The target is a RING-type E3 ubiquitin transferase from Euteleostomi, perhaps shown here as a single domain. Its sequence is: MHLSAQANEASSPSQDLSDLPMEEQLRRLQEERTCKVCMDKEVNMVFIPCGHLVVCKECAPSLRKCPICRGLVKGTVRTFLS

The site combines a helical stretch rich in charge (including Glu24, Arg27, Arg28, Glu31 and Glu32) with two further segments, Lys36 to Lys41 and Glu58 to Arg70, which are mostly loop and where greasy and charged side chains mix. The binder is an antibody Fv, numbered sequentially along each chain. Its starting sequence is: VH: EVQLVESGGGLVQPGGSLRLSCAASGFTDGILAEHWVRQAPGKGLEWVASISIIGGRTYYADSVKGRFTISADTSKNTAYLQMNSLRAEDTAVYYCARITDILALVYWGQGTLVTVSS VL: DIQMTQSPSSLSASVGDRVTITCRASQSRILFLAWYQQKPGKAPKLLIYSADNLQSGVPSRFSGSRSGTDFTLTISSLQPEDFATYYCQQTYSFPVTFGQGTKVEIK

Here is the predicted structure of the unmutated complex.
């Protein structure tokens, strides 16, 4: 799969993922799935009502507000990929 | 009255070791990670190392991997940076800082100077 | 690694001027971008988090914005206490990276 390429990082908003070495492609995909609080576990908790998926189960209780939109977290729903 | 206080800086010869401490006080909750950030004289800020409070996972800048070790003792509210095999380019003011739930470094210490010189 | 390219490296301005500083990220979807102010001999101070949220206690003349991979810090009317060096920082992924800094000087 090839995304539309953009110019290099010095003059463009982003670099096309498909233009990177395979190891870097894998690393960036894993980063998107990594909890942004502990930076260790996979994300699996959706914040209610905002719908953002940014944290793992262990880290969700540490947040009163969503780090993406700053909306009050009224609940969480666990997601499952499979 | 939240405080972070670094200590342990000083003058050391190349190849030597130092251990920095970051003592925290006045915190109640909301801290997600501890970071070390350094600044060489007249230069910009450089991230050095981090430790996640949940899970204890550590991360290092490439320039210090294998030489520096970050750790934390939560019972003492203190983080540490063990610096081994020091080089002249490690000379800097070292700050400890803490990330909160806004995912930014909200709390900073005043810094401790490390000078690596023959 | 995510590089943060900050511009300009320095600028001269007068009290009352509108000042803009730009930080460009080397990849898209950087969600956590902060701006810090640092005065000589002092630790950095957080101004803006998550690109456009003003930290508690920071004057409203500071604001942040984002367009794609470009992040901007704006001081709407420069005050004498705003002469300092400013840094952007991403905390989206490791390694954590800062921009090179922008020194704002008195004209």
């Amino acid at each position: 799969m090839h995304l539309s390429a953009q110019a290099n990082e010095a003059s463009s908003p982003s670099q096309d993922l498909s233009d990177l070495p395979m190891e870097e492609q894998l690393r960036r995909l894993q980063e998107e799935r990594t909890c942004k609080v502990c930076m260790d576990k996979e994300v699996n908790m959706v914040f209610i009502p905002c719908g953002h998926l940014v944290v793992c189960k262990e880290c969700a209780p540490s947040l009163r507000k969503c780090p993406i939109c700053r909306g009050l977290v009224k609940g969480t729903v666990r997601t499952f990929l499979s | 009255e939240v405080q972070l206080v670094e200590s342990g800086g000083g003058l050391v010869q190349p190849g030597g070791s130092l251990r920095l401490s970051c003592a925290a006080s006045g915190f109640t909750d909301g801290i997600l990670a501890e970071h070390w950030v350094r600044q060489a004289p007249g230069k910009g800020l450089e991230w050095v190392a981090s430790i996640s409070i949940i899970g204890g996972r550590t991360y290092y800048a490439d320039s210090v991997k294998g030489r520096f070790t970050i750790s934390a003792d939560t019972s003492k509210n203190t983080a540490y940076l063990q610096m081994n095999s020091l080089r002249a380019e490690d000379t800097a003011v070292y700050y400890c800082a803490r990330i909160t739930d806004i995912l930014a470094l909200v709390y900073w210490g005043q810094g401790t100077l490390v000078t690596v010189s023959s | 690694d995510i590089q943060m390219t900050q511009s300009p490296s320095s600028l001269s301005a007068s009290v009352g001027d509108r000042v803009t500083i730009t930080c460009r990220a080397s990849q898209s979807r950087i969600l956590f971008l902060a701006w810090y102010q640092q005065k000589p001999g002092k630790a950095p101070k957080l101004l803006i988090y998550s690109a456009d949220n003003l930290q508690s206690g920071v004057p409203s003349r500071f604001s942040g914005s984002r367009s794609g991979t470009d992040f901007t810090l704006t001081i709407s009317s420069l005050q004498p206490e705003d002469f300092a060096t400013y840094y952007c920082q991403q905390t989206y992924s490791f390694p954590v990276t800062f921009g090179q800094g922008t020194k704002v000087e008195i004209k």

Every structure here is computed, and the shifts in binding are what a structure prediction model's interface score suggests for each variant, not measurements. Each trial alters the running best, which changes only when a variant is predicted to improve on it.

In the first trial, VH Arg57 to Asn in CDR-H2 is paired with VL Phe32 to Asp in CDR-L1. Arg57 forms a salt bridge with target Asp40, while Phe32 lies against target Lys36, Pro67 and Ile68. The variant is less likely to bind, by the model, and the running best stays. Neither new residue has a reliably placed contact. Asp may suit the greasy Pro67 and Ile68 poorly, but the pair doesn't show which substitution matters.

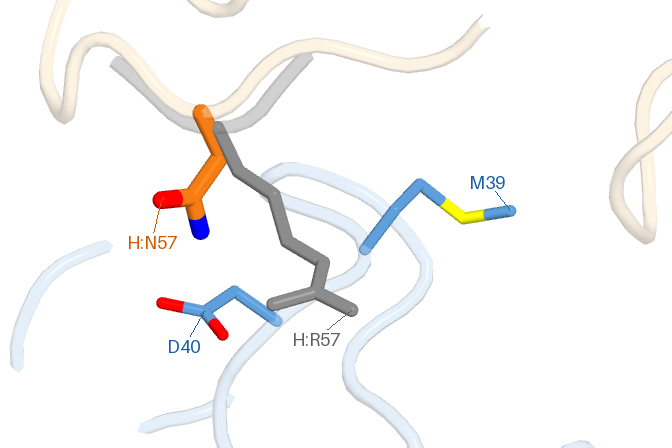
VH Arg57 to Asn near target Met39 and Asp40, with the old side chain gray, the new one orange and the target's residues blue. Throughout, dashed lines are the polar contacts of just the one model drawn; the text goes by what most predictions agree on, which may be fewer bonds.

The second trial joins VH Ile54 to Trp in CDR-H2 with VL Ser50 to Tyr in CDR-L2. Ile54 packs against target Cys59; Ser50 only grazes target Pro67. This variant is expected to be a weaker binder, so it is set aside. The model settles on no dependable placement for either residue. Added bulk at both positions may be hard to accommodate, though the two effects can't be separated.

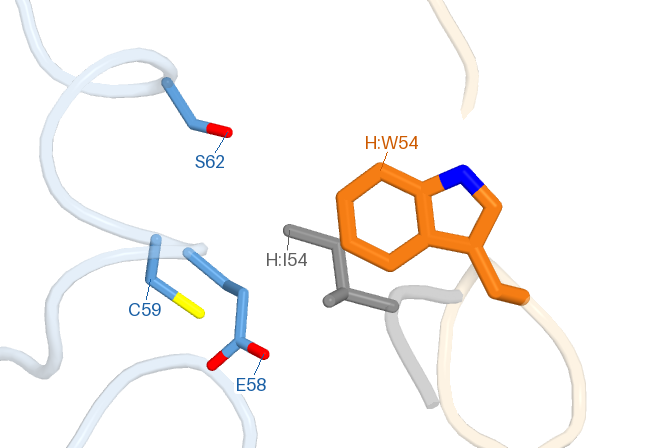
VH Ile54 to Trp beside target Glu58, Cys59 and Ser62.

The third trial makes one substitution, VH Leu32 to Arg in CDR-H1, where Leu32 rests on target Val37. The model sees the variant as about equally likely to bind, and the running best is kept. Arg32 still covers Val37 and reaches Cys38, but the pose shifts: VH Ile54 trades Cys59 for Cys38, and VH Arg57 loses its salt bridge with Asp40. New contacts from VH Ala33 to Met39 and VH Ser52 to Asp40 may offset those losses.

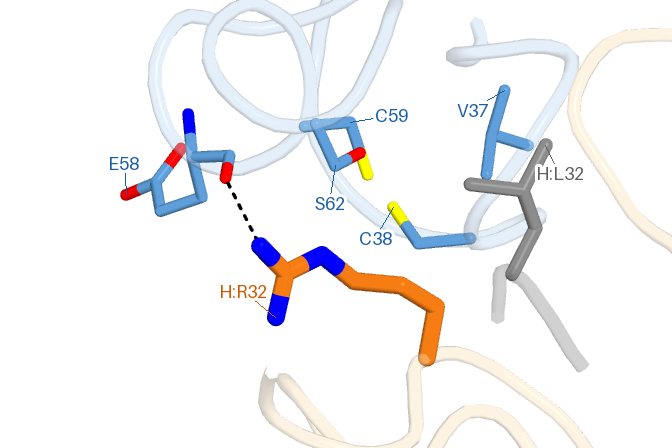
VH Leu32 to Arg near target Val37, Cys38 and Cys59.

In the fourth trial, VH Ile102 to Trp in CDR-H3 accompanies VL Asn53 to Tyr in CDR-L2. Both original residues touch target Arg70 only lightly. The pair is less likely to bind, by the model, and isn't carried forward. Neither aromatic residue is placed with confidence, so the contacts don't explain the loss or assign it to one chain.

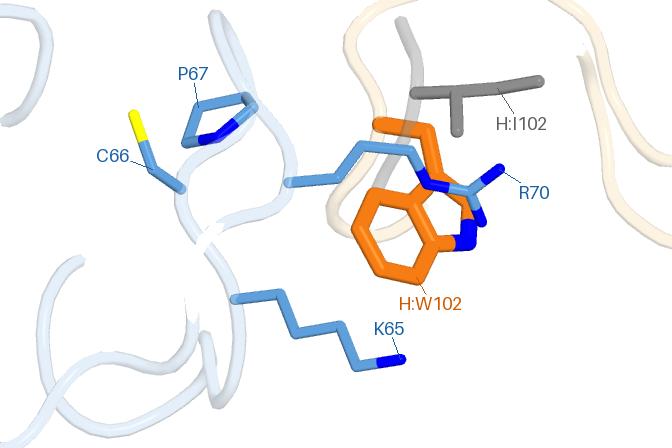
VH Ile102 to Trp near target Lys65, Pro67 and Arg70.

The fifth trial tests VH Arg57 to Asn alone, again replacing the residue that packs on and salt-bridges target Asp40. Predicted binding is essentially unchanged, and the running best remains as it was. Asn57 makes a hydrogen bond to Asp40, which may make up for the lost charge pairing. Since this substitution is neutral by itself, VL Phe32 to Asp becomes the likelier source of the first trial's loss.

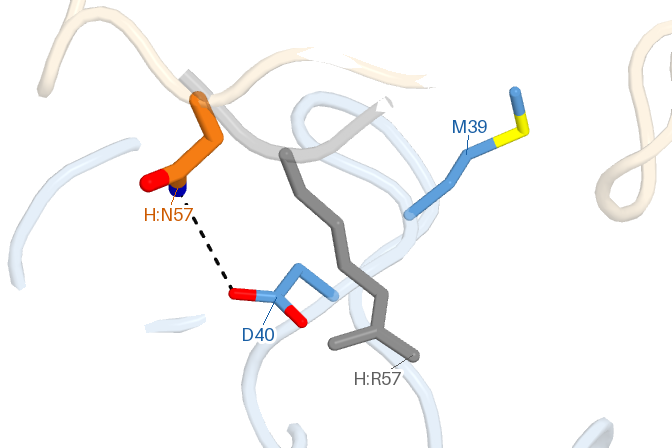
VH Arg57 to Asn, tested alone, near target Met39 and Asp40.

The sixth trial combines VH Gly55 to Met in CDR-H2, VH Ile102 to Thr in CDR-H3 and VL Val96 to His in CDR-L3. Gly55 and Val96 have no steady target contact, and Ile102 only brushes Arg70. The variant is expected to be a stronger binder and becomes the running best. Met55 packs on target Cys38, Lys41 and Glu58, while Thr102 and His96 touch the target only slightly. VH Asp101 also gains a side-chain hydrogen bond to the backbone of Lys65. Met's new contact surface is a plausible contributor, but the three substitutions aren't separated.

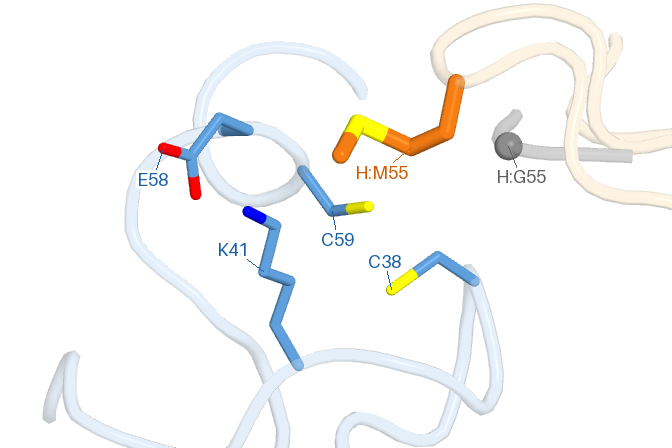
VH Gly55 to Met near target Cys38, Lys41 and Glu58.

The seventh trial changes VL Arg29 to Phe in CDR-L1 and VL Tyr92 to Pro in CDR-L3. Arg29 forms a salt bridge with target Glu32, and Tyr92 packs on Glu31 and Lys36. By the model, this variant is less likely to bind, leaving the running best in place. Phe29 still packs on Glu32 and adds Arg28, but cannot pair with Glu32's charge; Pro92 contacts Lys36 and Met39. In the shifted pose, VL Gln27 gives up hydrogen bonds to Arg27 and Glu31 for one to Glu24. The lost salt bridge may contribute, alongside the change at position 92.

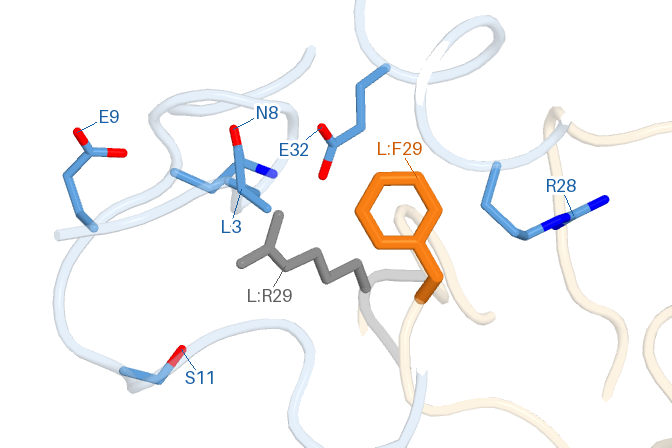
VL Arg29 to Phe near target Arg28 and Glu32.

In the eighth trial, VL Ser93 to Ala in CDR-L3 removes a hydroxyl that hydrogen-bonds to target Glu31. The model expects about the same binding, so the substitution isn't adopted. Ala93 still packs on Glu31, although nearby VL Arg29 and Tyr92 lose some packing on the helix. The hydrogen bond seems to add little here.

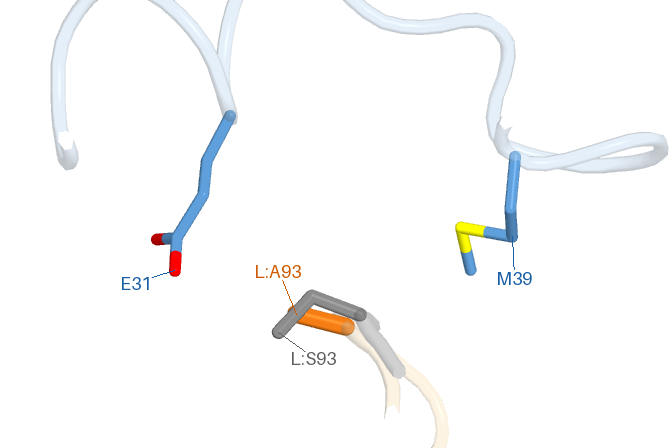
VL Ser93 to Ala near target Glu31 and Met39.

The ninth trial brings together VH Met55 to His, VH Arg57 to Met and VH Asp101 to Ile. Met55 covers Cys38, Lys41 and Glu58; Arg57 salt-bridges Asp40; Asp101 salt-bridges Arg70 and hydrogen-bonds to the backbone of Lys65. The variant is expected to be a much weaker binder, and the running best stands. None of the three new residues is confidently placed. Removing charge at positions 57 and 101 may leave target Asp40 and Arg70 poorly matched, but the trial doesn't apportion the loss.

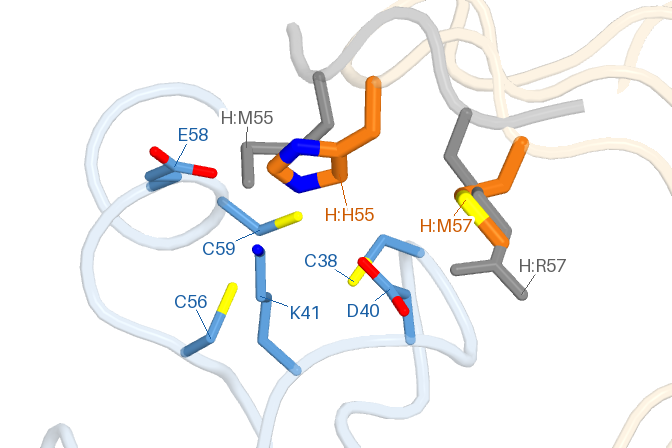
VH Met55 to His and VH Arg57 to Met near target Cys38, Asp40, Lys41 and Glu58.

The tenth trial makes VH Leu32 to Phe, VH Asp101 to Trp and VL Tyr92 to Lys. Leu32 packs on target Val37 and Ser62, Asp101 holds Arg70 and Lys65, and Tyr92 lies on Glu31 and Lys36. Binding is predicted to be far less likely, and the running best is retained. The binder adopts a different pose: Phe32 and Trp101 both pack on Pro67, Trp101 also meets Ile68, and the backbone of Lys92 hydrogen-bonds to Thr34. Losing the acidic partner for Arg70 may hurt, though any of the three substitutions could be involved.

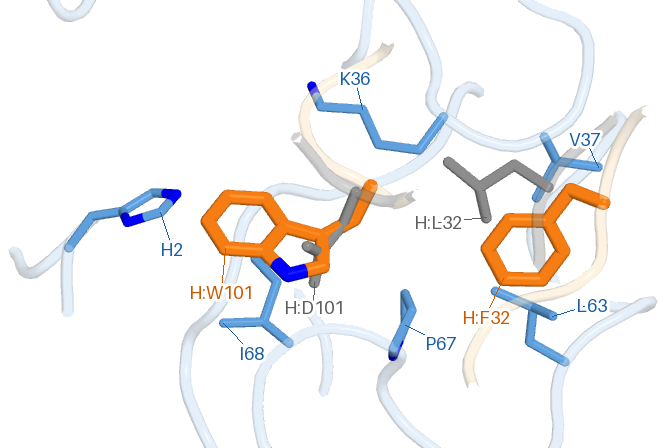
VH Asp101 to Trp and VH Leu32 to Phe near target Val37, Leu63, Pro67 and Ile68.

The eleventh trial is VL Phe32 to Leu alone, at the CDR-L1 residue packed on target Lys36, Pro67 and Ile68. The model makes this variant far less likely to bind, and it is dropped. Leu32 has no reliable placement. Leu is greasy but smaller and not aromatic, so the site probably depends on Phe's size or flat ring, not on greasiness alone.

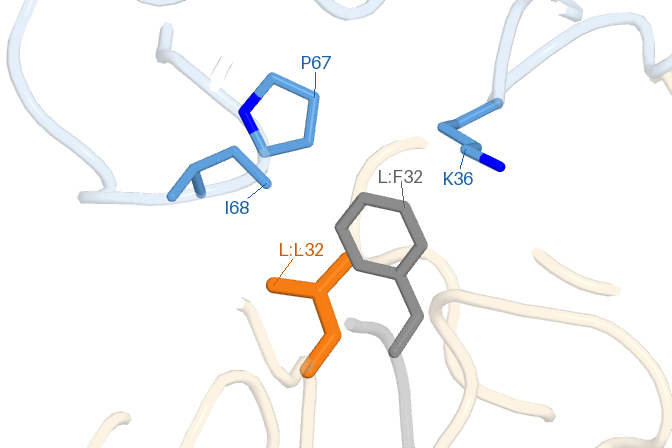
VL Phe32 to Leu near target Lys36, Pro67 and Ile68.

The twelfth trial is VH Ser52 to Val in CDR-H2; Ser52 makes only slight contact with target Cys38. The variant is more likely to bind, by the model, and is the new running best. Val52 packs on both Val37 and Cys38, consistent with a greasy side chain suiting this patch better than a small polar one.

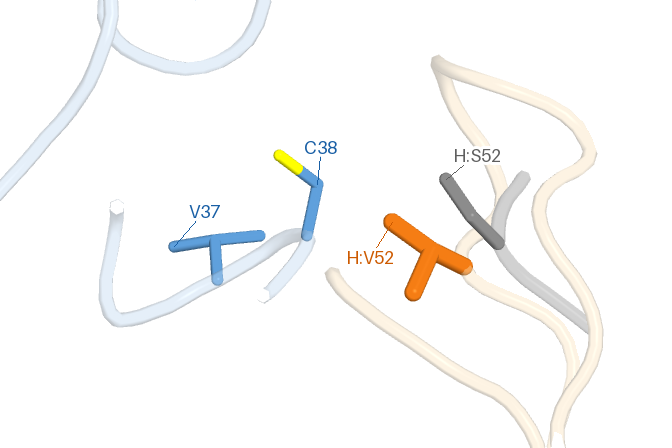
VH Ser52 to Val near target Val37 and Cys38.

The thirteenth trial joins VH Tyr59 to Val, VH Asp101 to Ser and VL Gln27 to Ala. Tyr59's side chain hydrogen-bonds to the backbone of Cys38 and Met39, Asp101 engages Arg70, Arg64 and Lys65, and Gln27 hydrogen-bonds to Glu31. A much weaker binder is expected, and the running best doesn't change. Val59 loses steady contact, Ser101 keeps hydrogen bonds to Arg70 but no salt bridge, and Ala27 hardly reaches Arg28. VH Arg57 gains hydrogen bonds to the backbone of Cys38 and Met39, apparently too little to compensate for the combined polar losses.

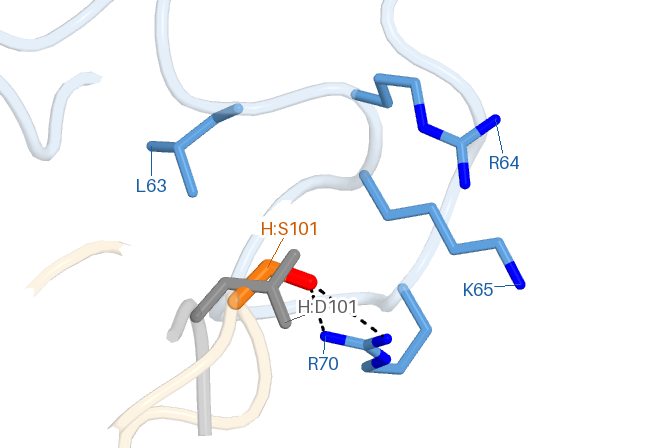
VH Asp101 to Ser near target Leu63, Arg64, Lys65 and Arg70.

The fourteenth trial pairs VL Asn53 to Phe in CDR-L2 with VL Phe94 to Ile in CDR-L3. Asn53 lightly touches target Arg70, and Phe94 packs on Met39. The variant is expected to bind more strongly and replaces the running best. Phe53 packs on Cys69 and Arg70, while Ile94 retains the Met39 contact. The broader contact at position 53 may help, but the pair leaves the credit shared.

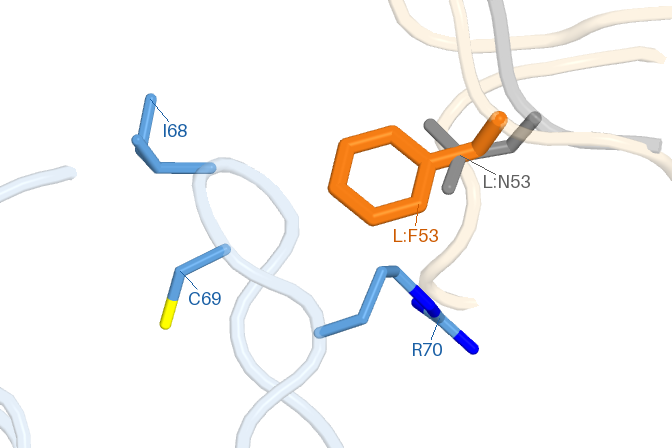
VL Asn53 to Phe near target Ile68, Cys69 and Arg70.

The fifteenth trial combines VH Arg57 to Ser with VL Thr91 to Ser in CDR-L3. Arg57 salt-bridges target Asp40; Thr91 only skims Met39. The variant is less likely to bind, by the model, and is not kept. Ser57 just touches Cys38 and no longer engages Asp40, while Ser91 is as peripheral as Thr91 was. Ser may be too short to replace Arg's interaction as Asn could, though the second substitution leaves some doubt.

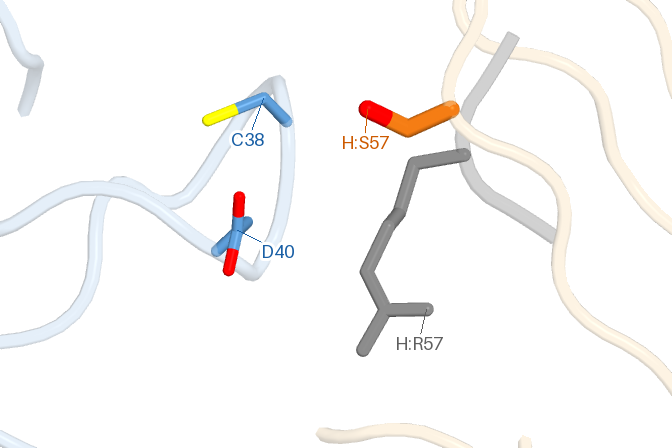
VH Arg57 to Ser near target Cys38 and Asp40.

The overall best is therefore the variant from the fourteenth trial, which carries VH Val52, Met55 and Thr102 and VL Phe53, Ile94 and His96. By the model, it is far more likely to bind than the starting design. Its sequence is: VH: EVQLVESGGGLVQPGGSLRLSCAASGFTDGILAEHWVRQAPGKGLEWVASIVIIMGRTYYADSVKGRFTISADTSKNTAYLQMNSLRAEDTAVYYCARITDTLALVYWGQGTLVTVSS VL: DIQMTQSPSSLSASVGDRVTITCRASQSRILFLAWYQQKPGKAPKLLIYSADFLQSGVPSRFSGSRSGTDFTLTISSLQPEDFATYYCQQTYSIPHTFGQGTKVEIK

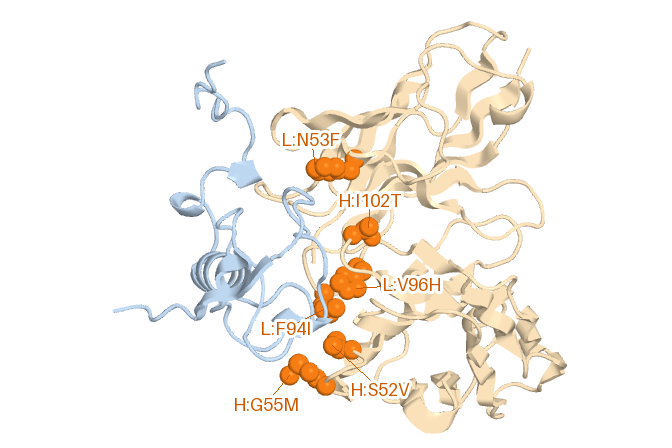
The whole final complex, with the target pale blue, the binder pale orange and the side chains that differ from the start shown as orange spheres.

For this target, the predictions favor a binder that matches greasy loop patches and charged residues separately. The clearest single-substitution evidence concerns VL position 32, where Phe is favored over Leu against Lys36, Pro67 and Ile68, and VH position 52, where Val is favored over Ser against Val37 and Cys38. Met at VH 55 and Phe at VL 53 add contact in improved variants, but neither is tested alone.

Polar matching matters too. At VH 57, Arg or Asn can engage Asp40, whereas Ser and Met appear only in weaker combinations. Asp at VH 101 suits the basic Arg70 and Lys65; Ile, Trp and Ser there all occur in much weaker variants, always with other changes. Keeping VH Tyr59 and VL Arg29 is sensible for their bonds to the Cys38–Met39 backbone and Glu32, though neither has been isolated. VH 32 tolerates Arg, and VL 93 tolerates Ala, so these positions look more forgiving.

The predictions advise against giving up VL Phe32, or removing several polar contacts at once. They also urge caution with Trp at VH 54 or 102, since both appear in weaker pairs whose individual effects remain unresolved.